# Side-chain replacements in a minibinder against a Lactobacillaceae helix-turn-helix protein

This site on a helix-turn-helix domain-containing protein from Lactobacillaceae mixes aromatic and aliphatic side chains with many acidic ones. A binder has to cover the nonpolar surface while leaving the neighboring charges either water or a suitable partner.

Target sequence: MDDAEKYLRTRSQQDPEFASDYKQAKLNQQLGYAVWQLRNDMGLSVKDFAVKIGQTEQEVSAMEDGSKELTVKELAQIAEKTQRKINFQFS

Starting binder, 67 residues in three helices: SSEKELIQFLLLFERASAGLSAGLSPDAREELIEMIKKYAERFKKNPSADEINFAAIEKAIKELLKQ

In silico complex, binder last:
Amino acid sequence: MDDAEKYLRTRSQQDPEFASDYKQAKLNQQLGYAVWQLRNDMGLSVKDFAVKIGQTEQEVSAMEDGSKELTVKELAQIAEKTQRKINFQFS
Amino acid sequence: SSEKELIQFLLLFERASAGLSAGLSPDAREELIEMIKKYAERFKKNPSADEINFAAIEKAIKELLKQ
């Protein structure tokens, strides 16, 4: 187990507010990774992808690195502009 | 807050480590590494109270770059 994973788990056990932020950050990372994969699958630069989905390069970068909380509306817009379908499940 | 950005960085770093193990294409690998470097530089410009976390981050980035 690497040092980063141990740190995150230990702090989450010690601090409920940290645990809440951690859970939100995990979701943001999952969605950001999906956006990054979509852009790479399309072979587009950040600039060209931003134009395609009607966003700034700064917004796209924030989506992809997980620093932005993506809304359902934003996900739907990305899917529409890239002609993709959104699938998810609770597990 | 700086703590939220630390959490986001550590998760991004774990994503990069998993991707390197999964055998990303060379272009995707390079892009992911650059994303981590860019995110880590934001921490250096915004000093927070947790020096142990910055030292661990710096060590982890150095180990990642050796791969």

All structures and binding effects here are computed predictions, not laboratory measurements. Each candidate is compared with the parent sequence, meaning the best design so far, and its replacements carry forward only where stated.

Candidate 1. With L11→N in helix 1, the binder is predicted to bind much more weakly. The leucine sits among target L8, Y22, A25, K26 and Q29. The model cannot place the variant reliably, but a reasonable inference is that a polar amide gives up water here without replacing leucine's hydrophobic contact.

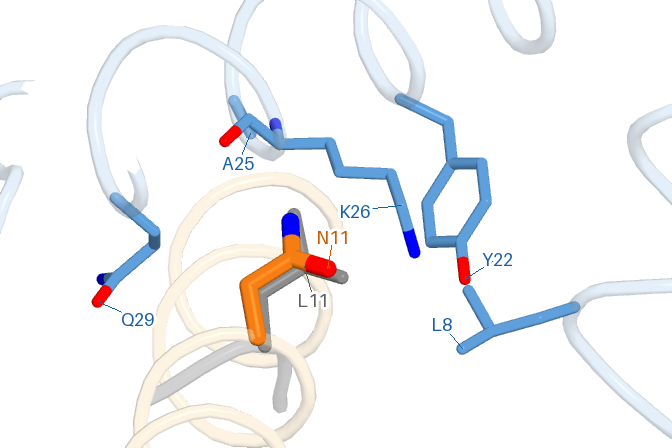
Binder L11→N, with the old side chain in gray, the new one in orange, and target L8, Y22, A25, K26 and Q29 in blue. Each close-up shows one of several predicted models, with close polar atoms joined by dashes; the discussion ignores those that don't recur across predictions.

Candidate 2. Combining I7→A, E31→R and D50→P makes predicted binding much weaker, with no dependable pose. Binder I7 lies against target L8, F18, D21 and Y22, where alanine would leave a gap. On helix 2, E31 forms a salt bridge with target R39, which arginine would probably repel. Loop residue D50 has no steady contact, though proline could strain the backbone. These effects cannot be separated.

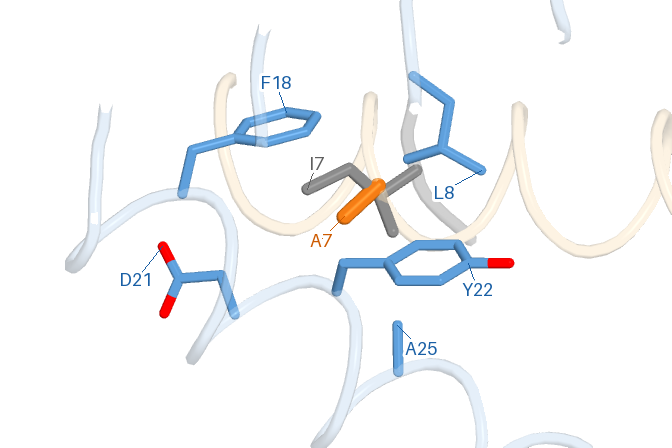
Binder I7→A beside target L8, F18, D21, Y22 and A25.

Candidate 3. E3→K, L11→F and L24→M leave the binder far less likely to bind, by the model, and its placement is uncertain. In the parent sequence, E3 pairs with target R11, and loop residue L24 rests against target W36. Lysine reverses the charge at position 3, while phenylalanine may be too bulky for the space L11 fills. No single replacement can be blamed.

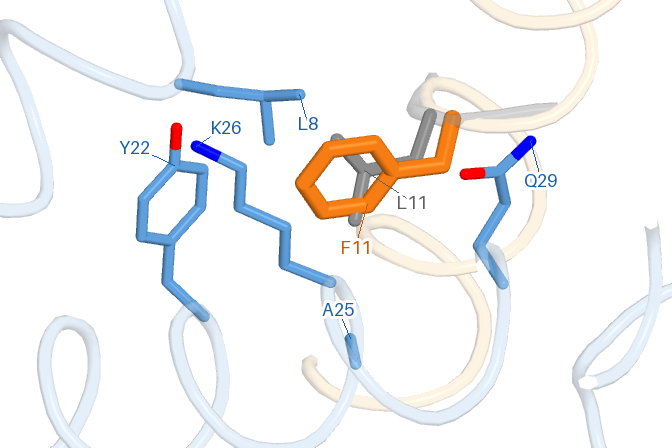
Binder L11→F among target L8, Y22, A25, K26 and Q29.

Candidate 4. Predicted binding is much weaker with I7→E alone. The new contacts are unresolved, but the old pose would put a carboxylate among target L8, F18 and Y22 and close to acidic D21. Both charge burial and repulsion are plausible costs.

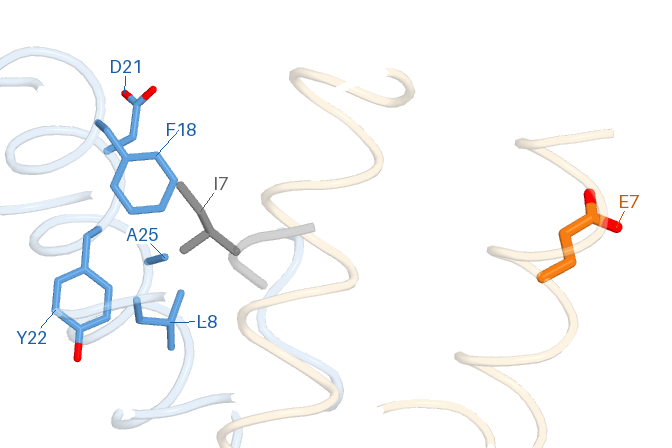
Binder I7→E, laid onto the parent sequence's pose, with target L8, F18, D21 and Y22.

Candidate 5. A binder carrying E31→Q, M35→L and R42→Q, all in helix 2, is predicted to bind more weakly. Neutral glutamines cannot keep the salt bridges from E31 to target R39 and from R42 to target D65. Branched leucine may also fit differently from flexible methionine against target W36, E64 and D65. With no reliable complex, these remain possibilities.

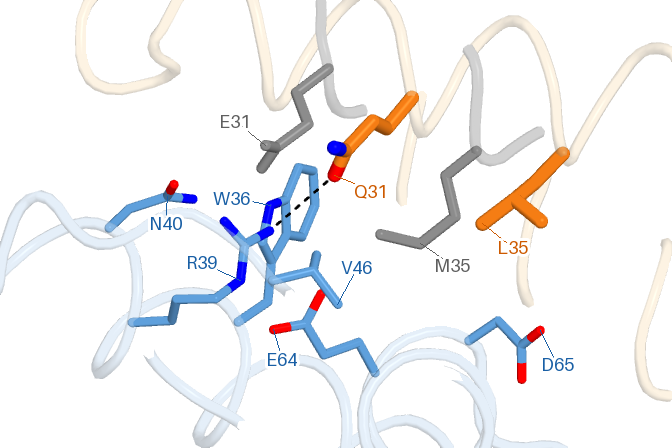
Binder E31→Q and M35→L near target W36, R39, N40, E64 and D65.

Candidate 6. Q8→Y, L11→K and R15→W in helix 1 greatly weaken predicted binding, and no clear pose emerges. Binder Q8 originally touches target S67, while R15 hydrogen-bonds to target Q29 and the E64 backbone. Tryptophan is unlikely to reproduce those bonds, and lysine brings a charge into the largely nonpolar surroundings of position 11. Any of these changes could contribute.

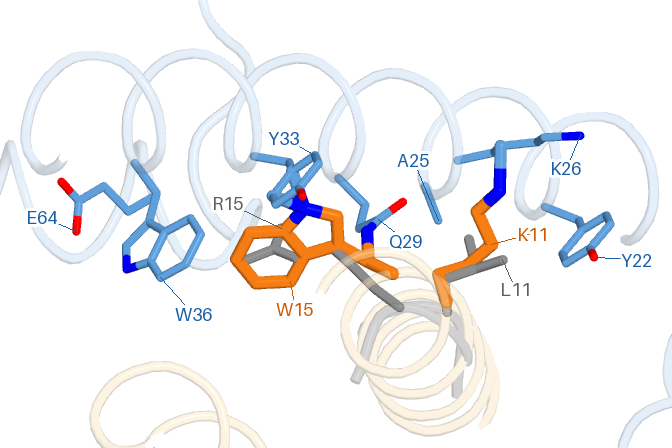
Binder L11→K and R15→W with target Y22, K26, Q29, Y33, W36 and E64.

Candidate 7. With A28→Q, L32→V and N53→E, the binder is predicted to bind more tightly. On helix 2, Q28 contacts target W36 as alanine does, and position 32 still only grazes that ring. Position 53 on helix 3 has no steady contact either way. Elsewhere, binder R42 gains a hydrogen bond to target S67 and binder Q8 shifts from target S67 to A25, while binder L6 and E31 lose target Y7 and N40, respectively. This exchange does not clearly explain the gain. All three replacements enter the parent sequence.

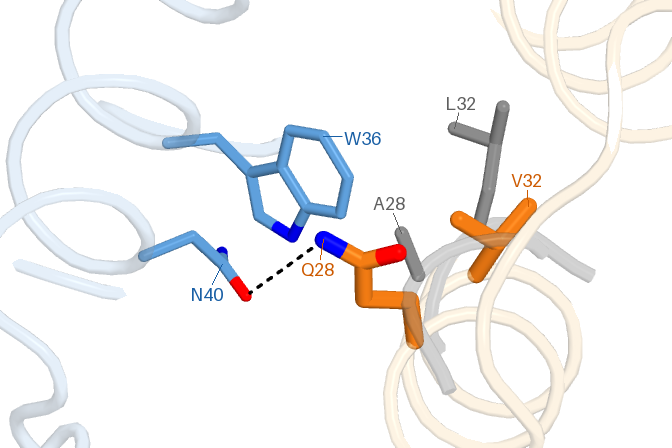
Binder A28→Q and L32→V beside target W36 and N40.

Candidate 8. E3→R, near the start of helix 1, makes the binder less likely to bind, by the model. Arginine keeps the contact with target F18 and trades the salt bridge to target R11 for bridges to E17 and D21. Binder R42 also loses its hydrogen bond to target S67. The new pairs look favorable, so the contacts explain little; exposed salt bridges may simply not repay what is lost.

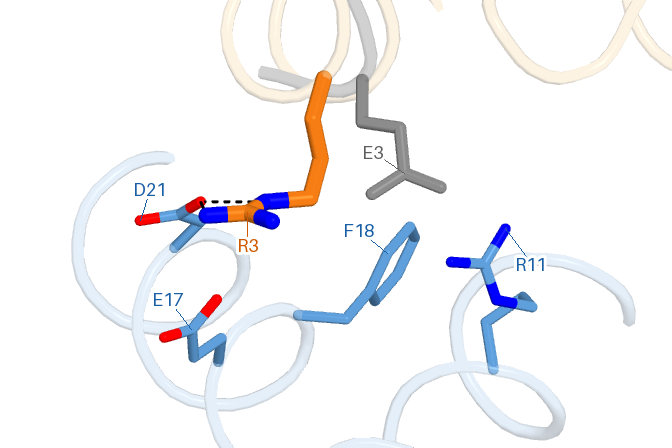
Binder E3→R with target R11, E17, F18 and D21.

Candidate 9. E3→K also gives weaker predicted binding. Lysine finds a salt bridge with target D15, but leaves F18 and sits close to the positive charge of target R11. Binder E14 gains contact with target E5, and binder Q8 loses target A25. Both basic replacements at position 3 give up the R11 pairing, which may be their shared cost.

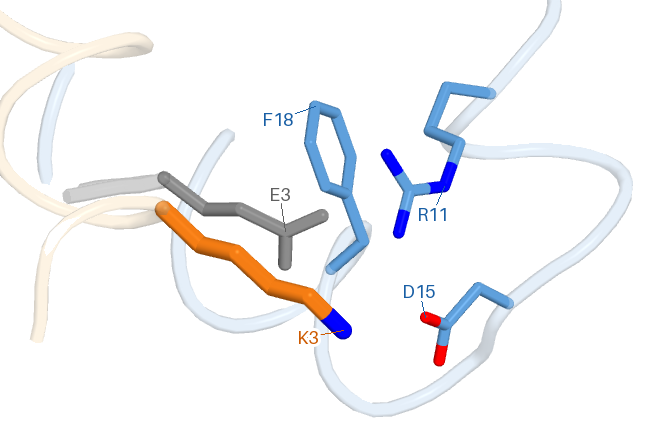
Binder E3→K near target R11, D15 and F18.

Candidate 10. Predicted binding falls sharply with L12→S, Q28→I and R42→L, and the model settles on no arrangement. Binder L12, on helix 1, lies against target Q29 and D65, and serine would cover less of them. Leucine at 42 cannot make arginine's polar bonds to target D65 and S67, and isoleucine at 28 changes the shape facing target W36. Their separate costs are unknown.

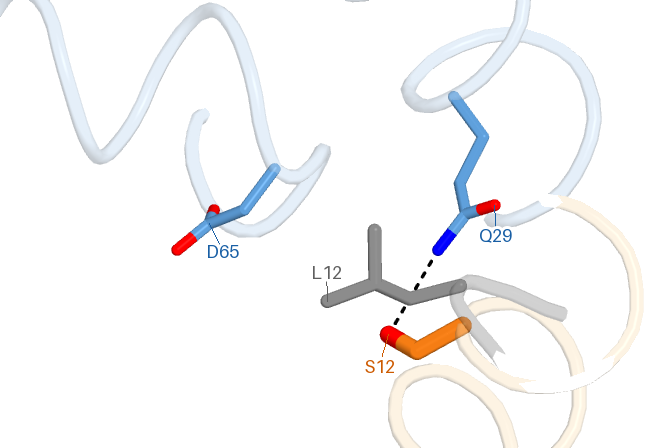
Binder L12→S beside target Q29 and D65.

Candidate 11. The combination of Q8→Y, R15→W and M35→R is predicted to bind much more weakly. Binder Q8 and M35 originally contact target A25 and the E64–D65 pair, respectively. Arginine might seem suited to those acids, but crowding or loss of binder R15's hydrogen bonds could outweigh any attraction. There is no trustworthy pose to decide between these readings.

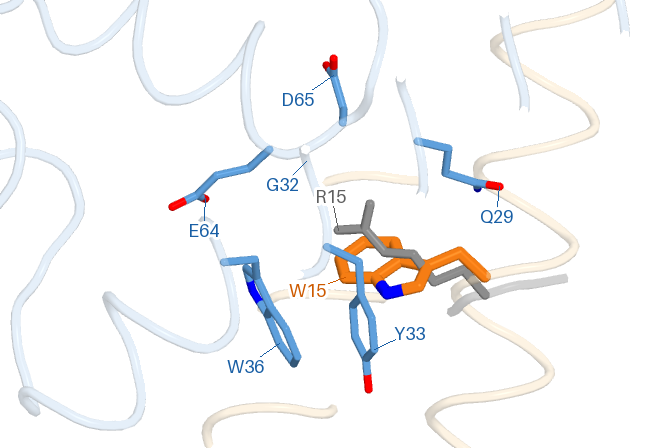
Binder R15→W with target Q29, Y33, W36, E64 and D65.

Candidate 12. E3→L, L6→D and E63→M make binding far less likely, by the model, and leave the complex undefined. Leucine removes the charge that pairs with target R11. Binder L6 has no steady contact in this parent sequence, and E63 on helix 3 only brushes target M1. Aspartate may destabilize helix 1, but the contacts alone do not account for so large a drop.

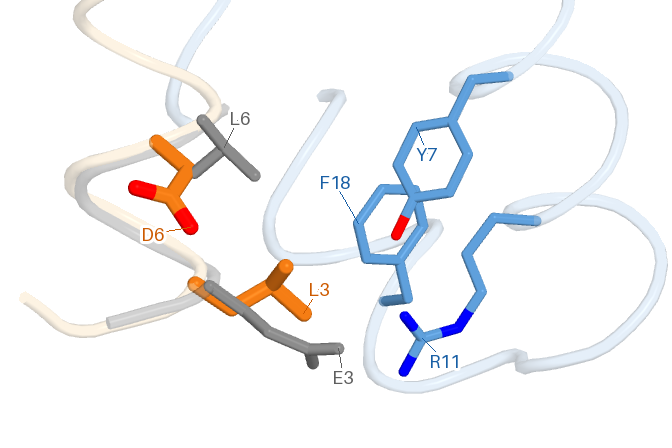
Binder E3→L and L6→D near target Y7, R11 and F18.

Candidate 13. With I7→R, Q28→Y and M35→R, predicted binding is much weaker and the docking is uncertain. A long, charged side chain replaces the isoleucine among target L8, F18 and Y22, a likely mismatch given candidate 4. The larger residues facing target W36, E64 and D65 may add to the cost.

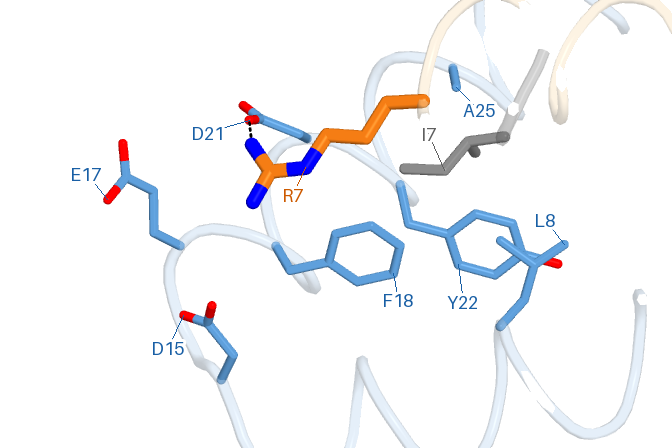
Binder I7→R among target L8, E17, F18, D21 and Y22.

Candidate 14. E3→R, E14→L and A56→L together give stronger predicted binding. Binder L14 settles against target A4 and E5, which glutamate only skims, and L56 brings helix 3 onto target Y7. Binder R3 again bridges to target E17 and D21. Binder L6 and F13 gain target Y7 and A4, respectively, while binder Q8, L10 and R42 give up contacts. Since E3→R alone is unfavorable, the benefit probably depends on one or both leucines. All three replacements carry forward.

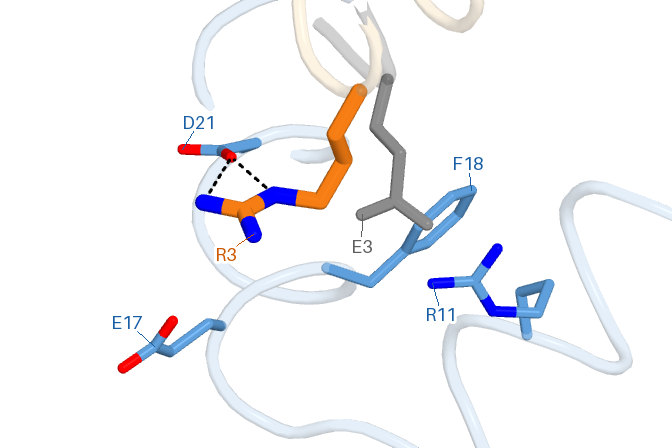
Binder E3→R beside target R11, E17, F18 and D21.

Candidate 15. The L12→N variant is predicted to bind much more weakly. Asparagine hydrogen-bonds to target Q29 and the D65 backbone, the same residues that leucine covers. Binder M35 loses target E64, while binder Q8 regains target S67. The new bonds probably just replace bonds to water, whereas leucine buries nonpolar surface and better supports a helix.

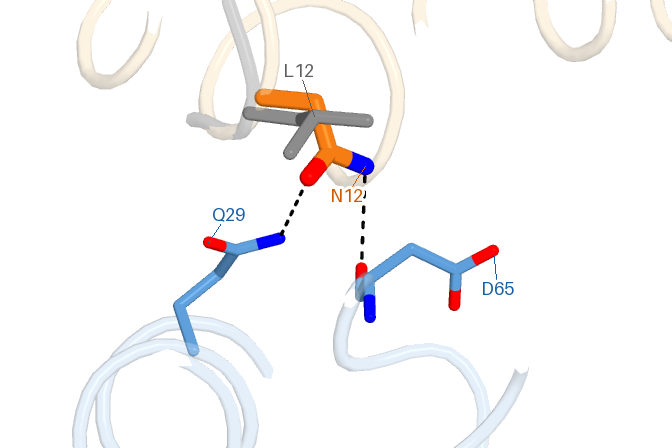
Binder L12→N with target Q29 and D65.

Candidate 16. S25→T leaves predicted binding about the same. Neither side chain makes a lasting target contact from this loop between helices 1 and 2, so the added methyl group apparently matters little. The parent sequence keeps serine.

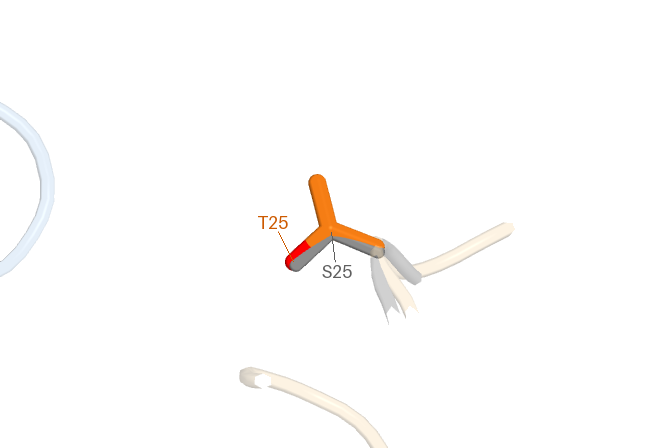
Binder S25→T, with no target residue close enough to draw.

Candidate 17. R3→L, L11→Y and L14→I yield a binder that is much less likely to bind, by the model, with no credible placement. Leucine at 3 cannot bridge to target E17 and D21, and tyrosine may overfill the space by target L8 and Y22. Isoleucine, branched nearer the backbone, may fit less well against target A4 and E5. The loss could come from any of them.

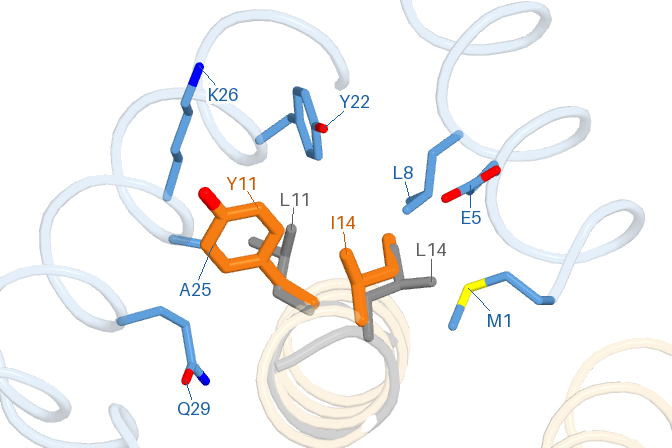
Binder L11→Y and L14→I with target E5, L8, Y22, A25 and K26.

Candidate 18. Predicted binding is far weaker after L14→E, S21→A and N46→A. Glutamate at 14 exchanges leucine's packing for a like charge near target E5. Target A4 loses binder F13 but gains binder L10, and binder Q8 hydrogen-bonds to the target G66 backbone. Positions 21, in helix 1, and 46, in a loop, have no steady target contact before or after. Position 14 is thus the likeliest cause, though effects on the binder's fold are not excluded.

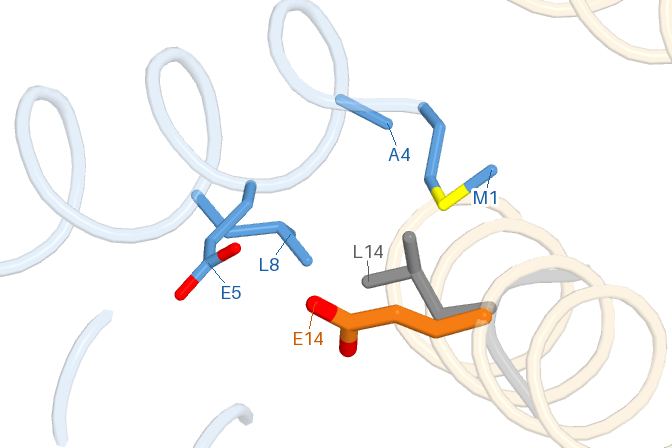
Binder L14→E near target M1, A4, E5 and L8.

Candidate 19. With F13→Y in helix 1, the binder is predicted to bind more tightly. Phenylalanine contacts target M1 and A4; tyrosine keeps A4 and now lies against target D2, hydrogen-bonding to it. Binder L14 also reaches target D2. The hydroxyl appears to add a polar bond while preserving the ring's packing, and the replacement is kept.

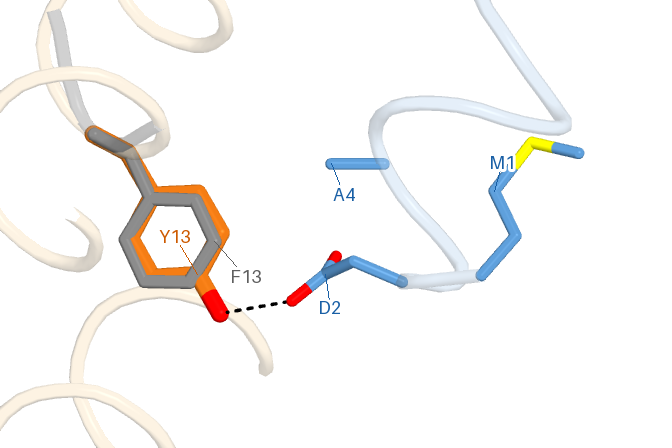
Binder F13→Y beside target M1, D2 and A4.

Candidate 19 is the best design overall and is predicted to bind much more tightly than the start. It carries E3→R, F13→Y, E14→L, A28→Q, L32→V, N53→E and A56→L.

Final sequence: SSRKELIQFLLLYLRASAGLSAGLSPDQREEVIEMIKKYAERFKKNPSADEIEFALIEKAIKELLKQ

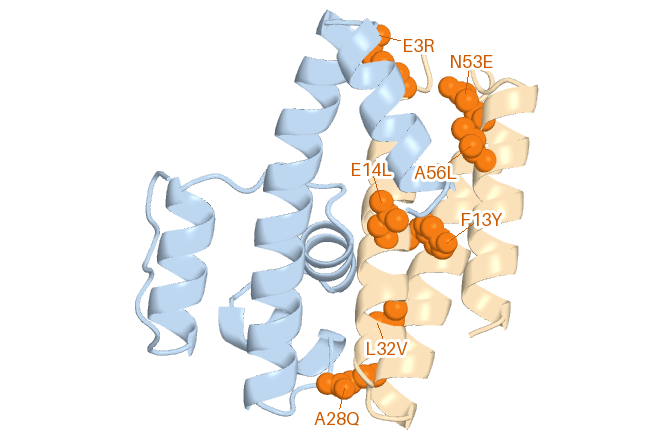
The final complex, with the target in pale blue, the binder in pale orange and side chains that differ from the start as orange spheres.

The predictions favor an aliphatic face on binder helix 1: I7 against target L8, F18 and Y22, L11 against target L8, Y22 and A25, and L12 over target Q29 and D65. A single polar replacement at each is very costly in the model, even when it adds hydrogen bonds. Aromatic residues at 11 also fare poorly, though they appear only in combinations. Near the target's N-terminus, the predictions favor tyrosine at binder position 13, bonded to target D2, and probably leucine at 14. Binder L6, L10 and L56 cover target Y7, but their individual contributions are untested.

Around this face, the favored design keeps complementary polar groups: binder R15 with target Q29 and the E64 backbone, binder E31 with target W36 and R39, and binder R42 with target D65. Binder Q28 and V32 meet target W36, and binder M35 lies against target E64 and D65. Support for all of these comes from combined replacements. Binder R3 is present in the final design, yet glutamate does better in the direct comparison. The predictions argue against charges in the nonpolar face, an acid beside target E5, and trading a well-fitted hydrophobic side chain for extra hydrogen bonds.